Substitutions in a nanobody against a Roseobacteraceae surface antigen domain-containing protein

The target is a surface antigen domain-containing protein from Roseobacteraceae.

Target sequence: MRAKILLSAALLALPLMGSGEAQARSLGKILYDSGLSQSDLSAMEKAGSQLVEPLGQTGDARRWSNPASRSKGAVTLGRIDGNCAELVHRVSTVKRPEPATFRTWRCRTADGGWRVSPGPE

Starting nanobody, numbered sequentially along the chain: QVQLQESGGGLVQAGDSLRLSCAASGRGFGLYAMGWFRQAPGKEREFVAGINFIGNSTHYADFVKGRFTISRDNVKNTVYLQMNSLKPEDTAVYYCAARSTLLLIKNPSEVDYWGQGTQVTVSS

All structures and outcomes here are model predictions, and none has been checked by experiment.

Candidate 1. The substitution is L102K, in CDR3 of the starting design, our first running best. The leucine rests against target V116, and its backbone hydrogen-bonds to target E45. Under L102K, the interface is predicted to become much weaker. The model cannot place this binder with confidence, so there are no new contacts to read. Lysine might look like a partner for E45, but the likely problem is that it puts a charge where a hydrophobic side chain belongs.

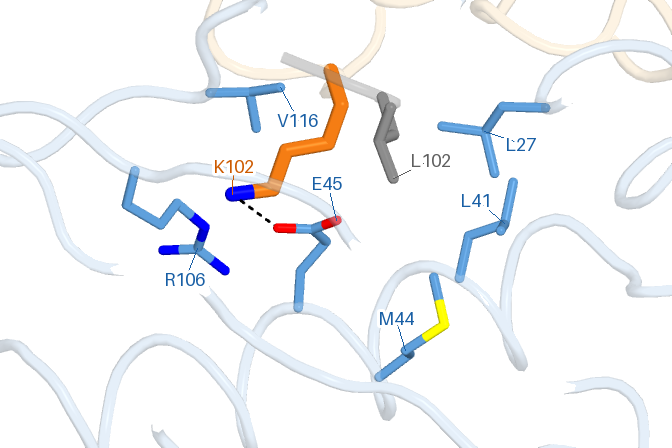
L102K near target L27, L41, M44, E45 and V116, with the old side chain in gray, the new one in orange and target residues in blue. Dashes in these pictures mark polar contacts in a single prediction; a bond that most other predictions lack is treated as absent in the text.

Candidate 2. F53W changes a CDR2 phenylalanine that lies against L27 and L31 on a target helix. According to the prediction, it makes the binder worse at holding the target. No reliable binding mode emerges. Tryptophan is still aromatic and largely hydrophobic, so my guess is that its double ring is too bulky here.

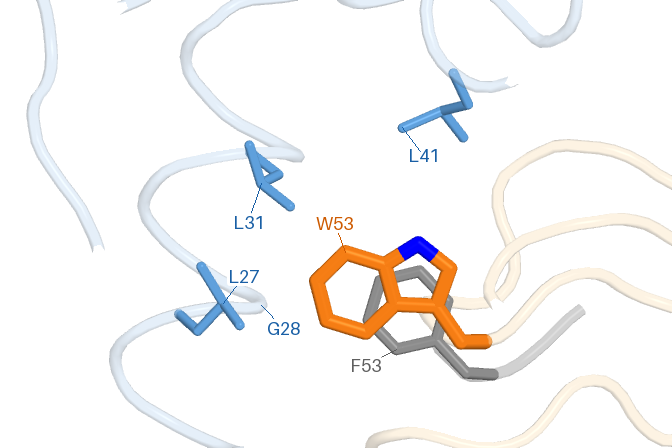
F53W with target L27, G28, L31 and L41.

Candidate 3. Next is G28N in CDR1, where the glycine only grazes target E21 and P118. The result is predicted to bind about as tightly as the running best. The asparagine contacts P118 and makes a backbone hydrogen bond to E21, while binder F53 picks up target G28. However, binder R27 loses target P118 and its hydrogen bond to the G119 backbone, and binder L31 loses target V116. The gains and losses appear to cancel, and the glycine stays.

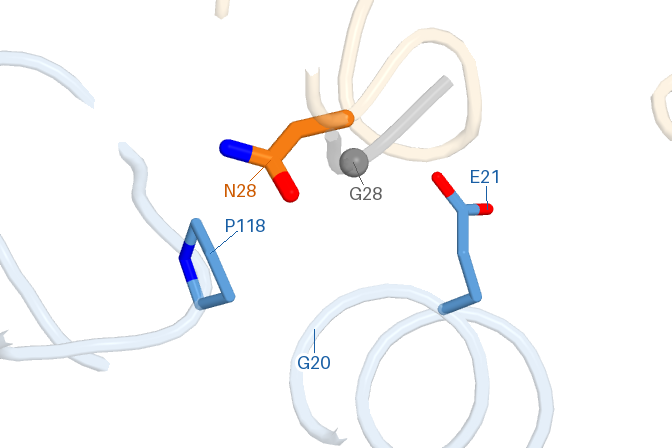
G28N with target G20, E21 and P118.

Candidate 4. L103Y replaces a CDR3 leucine that sits against L41, S42 and E45 on another target helix. Given L103Y, predicted binding drops. The tyrosine still reaches S42 and E45 but misses L41, the hydrophobic member of that group. A branched aliphatic side chain probably fits this surface better than a long, flat ring.

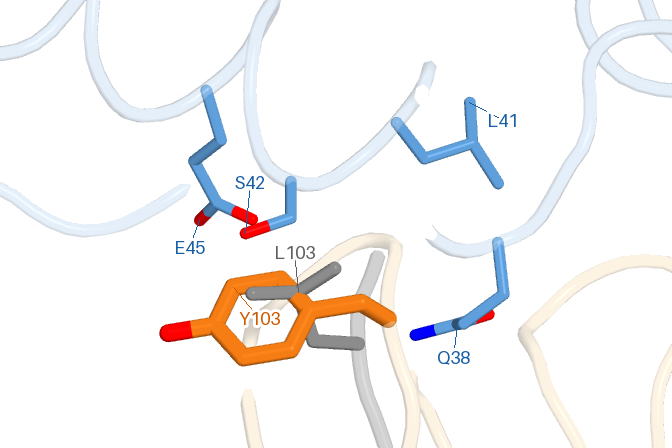
L103Y with target Q38, L41, S42 and E45.

Candidate 5. R27L removes a CDR1 arginine that lies along target P118 and E121, forms a salt bridge with E121 and hydrogen-bonds to the G119 backbone. Under R27L, the modelled interface becomes neither stronger nor weaker. The leucine makes no lasting contact, so the arginine's interactions seem to be worth less than they look. Exposed polar contacts often contribute little, because water competes for them. With nothing gained, R27 stays.

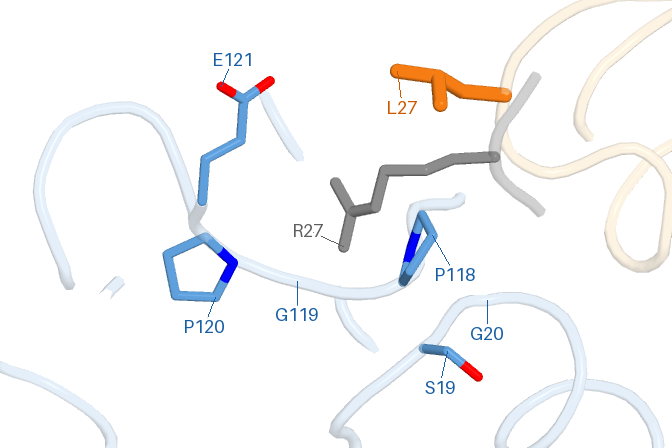
R27L with target P118, G119, P120 and E121.

Candidate 6. G26H changes a CDR1 glycine that has no regular contact with the target. The prediction is that it leaves the binder worse at holding on. The placement of the complex becomes uncertain, and the contacts do not explain why. Glycine can adopt backbone angles that other residues resist, so the loop's shape may depend on it.

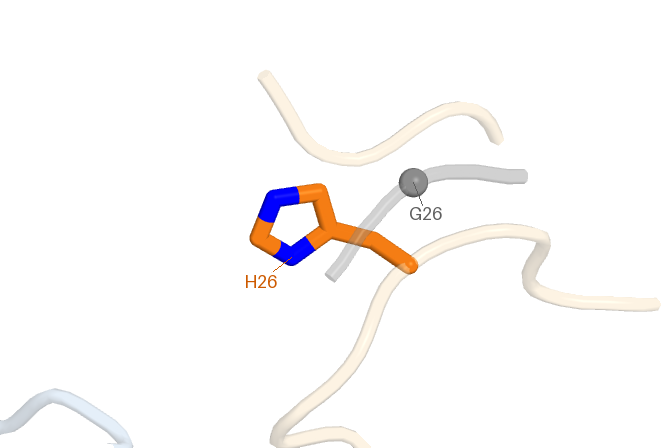
G26H, with no target residue near enough to be drawn.

Candidate 7. Now consider S100E in CDR3, where the serine just brushes R115 and V116 on a target strand. This is predicted to be a looser binder than the running best, and the model settles on no dependable arrangement. Glutamate could in principle pair with R115, but binder D112 already does that. The longer, charged side chain may simply not fit beside the strand.

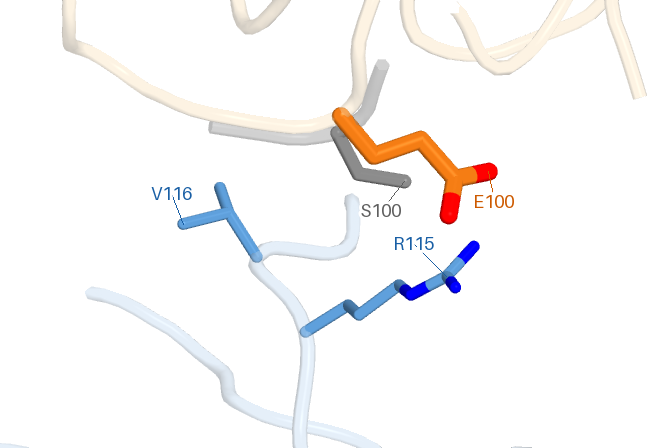
S100E with target R115 and V116.

Candidate 8. L102P returns to the leucine that touches target V116 and hydrogen-bonds through its backbone to target E45. With this substitution, computed binding falls. The binder's position on the target is again unresolved. Proline has a shorter reach than leucine, lacks a backbone NH and constrains the loop, and any of these could cost the original contacts.

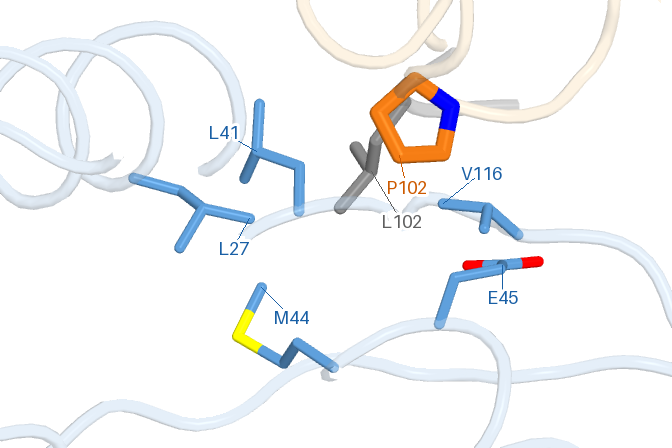
L102P with target L27, L41, M44, E45 and V116.

Candidate 9. N56Y changes a CDR2 asparagine that makes no consistent contact with the target. Under N56Y, the interface is predicted to become stronger. The tyrosine lies against target Y32, and binder F53 gains contact with target G28. A large aromatic side chain seems to extend the interface to a part of the helix that asparagine leaves unused. N56Y is carried forward as the running best.

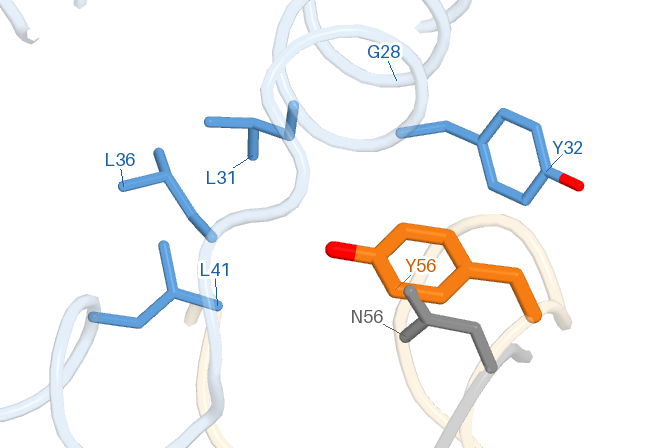
N56Y with target G28, L31, Y32, L36 and L41.

Candidate 10. F53W/T101R combines substitutions in CDR2 and CDR3. In the running best, F53 touches target L27, G28 and L31, and T101 hydrogen-bonds to target E45. According to the prediction, the pair makes the binder far worse at holding the target. There is no trustworthy complex to inspect. F53W was already unfavorable alone, and arginine may add crowding despite having a charge that suits E45, but its share cannot be isolated.

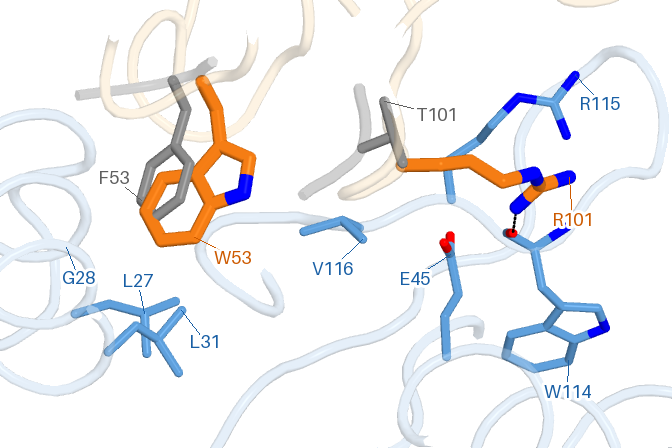
F53W/T101R with target L27, G28, L31, E45, R115 and V116.

Candidate 11. Here the pair is N52Y/L102F. N52 in CDR2, which hydrogen-bonded to target Q38 at the start, has no steady partner in the running best, while L102 still contacts target V116 and, through its backbone, E45. The result is predicted to be a tighter binder than the running best. Y52 hydrogen-bonds to Q38, and F102 nestles among target L27, L31, M44, E45, T104 and V116, apparently filling a mostly hydrophobic pocket between the helices and strands. Binder S100 gains a hydrogen bond to target R115. CDR2 also rearranges: I54 trades target G28 for L31 and Y32, F53 loses target L31, and Y56 loses target Y32. Filling the pocket is an appealing explanation, but neither substitution is tried alone, so the credit belongs to the pair. Both join N56Y in the running best.

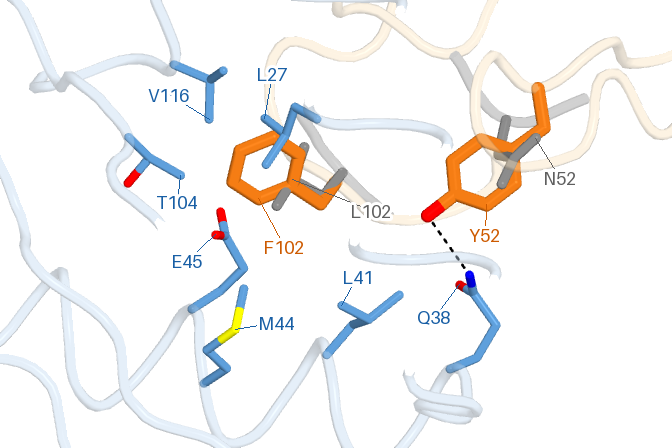
N52Y/L102F with target L27, Q38, L41, M44, E45, T104 and V116.

Candidate 12. S100L changes a serine that now lies against target R115, hydrogen-bonds to it and shares a backbone-to-backbone hydrogen bond with target V116. Given S100L, predicted binding drops sharply. The leucine only skims V116. Binder L31 loses V116 as well, Y52 loses its hydrogen bond to target Q38, and F53 moves from target G28 to L31, Y32 and L41. As with glutamate, a larger side chain probably keeps the loop from sitting close to the strand.

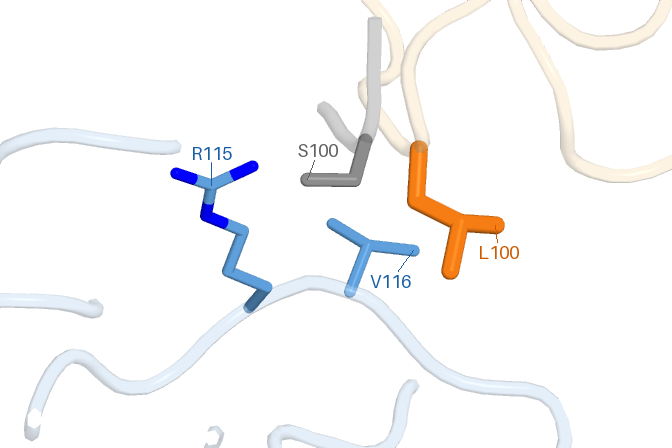
S100L with target R115 and V116.

Candidate 13. G55I replaces a CDR2 glycine that makes only glancing contact with target Y32. Under G55I, the interface is expected to become weaker. The isoleucine finds no stable partner, and its neighbor I54 loses target L31. Binder T101 gains a hydrogen bond to target E45 and F102 reaches target L41, evidently without making up the difference. A beta-branched residue may strain a turn that glycine makes easily.

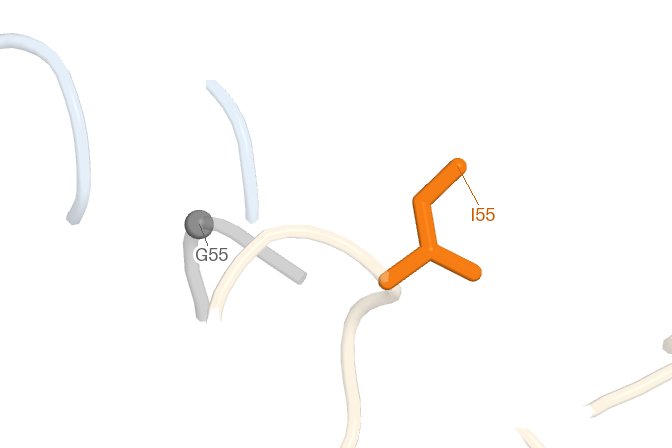
G55I, with the old binder laid onto the new pose and no target residue within drawing range.

Candidate 14. T101K/F102P alters adjacent CDR3 residues. T101 lightly touches target E45 and V116, and F102 occupies the pocket lined by target L27, L31, M44, E45, T104 and V116. In the model, the pair makes the binder worse at holding the target. K101 and binder L103 come to rest against E45, though the lysine forms no salt bridge, and P102 has only marginal contact with target L41, E45 and V116. The emptied pocket is a plausible cause, consistent with L102P, but the two effects cannot be separated.

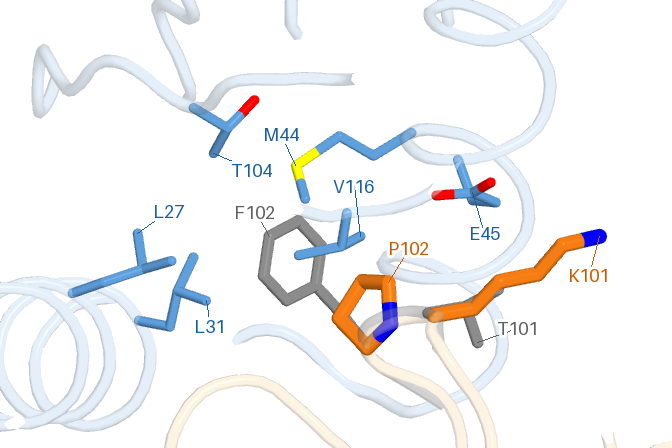
T101K/F102P with target L27, L31, M44, E45, T104 and V116.

Candidate 15. F53L changes the CDR2 phenylalanine, which currently contacts target L27 and G28. The resulting binder is predicted to be tighter than the running best. The leucine sits against target L31, Y32 and L41, while binder I54 leaves target L31 and Y32 for A24 and L27. Binder R27 gains a hydrogen bond to the target P120 backbone, and Y52 loses its hydrogen bond to target Q38. The smaller hydrophobic side chain seems to let CDR2 settle better along the helix, which fits the poor showing of tryptophan. F53L joins the running best.

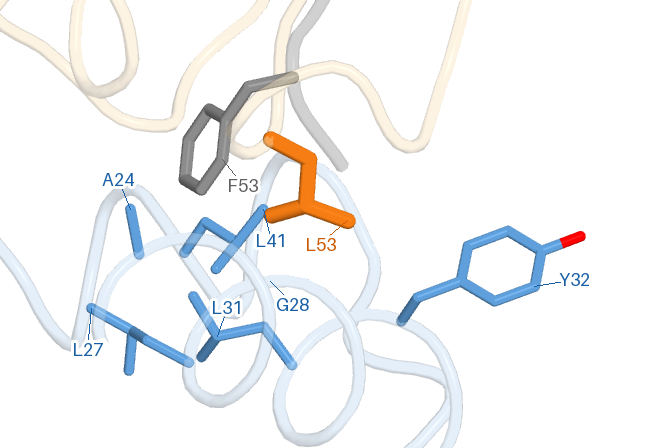
F53L with target A24, L27, G28, L31, Y32 and L41.

Candidate 16. S100V replaces the serine, which in this background hydrogen-bonds to the backbone of target V116. With S100V, modelled binding declines. The valine touches target R115 and V116 but lacks that hydrogen bond. Binder F102 loses target M44, although R27 regains a salt bridge with target E121. Glutamate, leucine and valine all fare worse than serine, which suggests that this position needs both small size and a hydroxyl group.

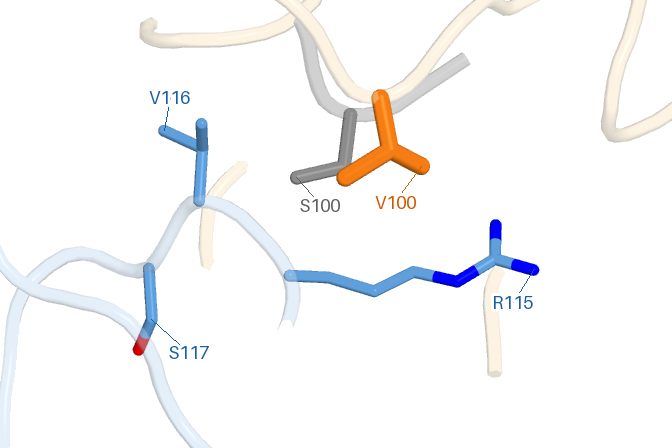
S100V with target R115, V116 and S117.

The best design overall is candidate 15, which carries N52Y/F53L/N56Y/L102F. It is predicted to bind far better than the starting nanobody, and its interface is modelled with confidence.

Final sequence: QVQLQESGGGLVQAGDSLRLSCAASGRGFGLYAMGWFRQAPGKEREFVAGIYLIGYSTHYADFVKGRFTISRDNVKNTVYLQMNSLKPEDTAVYYCAARSTFLLIKNPSEVDYWGQGTQVTVSS

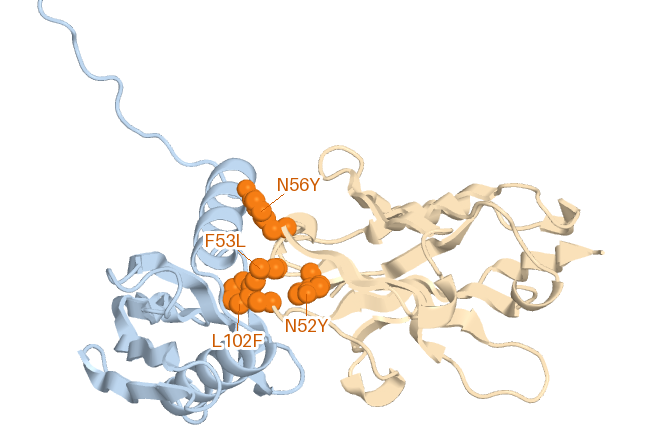
The whole final complex, with the target in pale blue, the binder in pale orange and the side chains that differ from the start as orange spheres.

The predictions favor a binder that covers the target's hydrophobic surface with side chains of the right size. In CDR3, that means a large hydrophobic residue at 102, with phenylalanine, introduced together with Y52, filling the pocket around target L27, L31, M44, T104 and V116. Leucine suits 103, against target L41 and its helix. Position 100 favors a small serine that hydrogen-bonds to the target's V116 backbone. Polar contacts surround this core: binder T101 and the F102 backbone with target E45, the L104 backbone with target Q38, and D112 with target R115.

In CDR2, the predictions favor leucine at 53 against target L31, Y32 and L41, with I54 beside it on target A24, L27 and G28. Tyrosine at 56 covers target G28, K29 and Y32 and hydrogen-bonds to the R25 backbone, while Y52 rests against target Q38. In CDR1, binder L31 contacts target A24, S117 and P118, and positions 27 and 28 tolerate the substitutions tried without benefiting from them.

The models disfavor lysine or proline at 102, tryptophan at 53, tyrosine at 103, larger residues at 100, and bulky replacements for the binder's glycines at 26 and 55. Long basic residues at 101 appear only in unfavorable pairs, so the case against them is less certain. None of the candidates that place a new charge near an opposite one on the target improves predicted binding.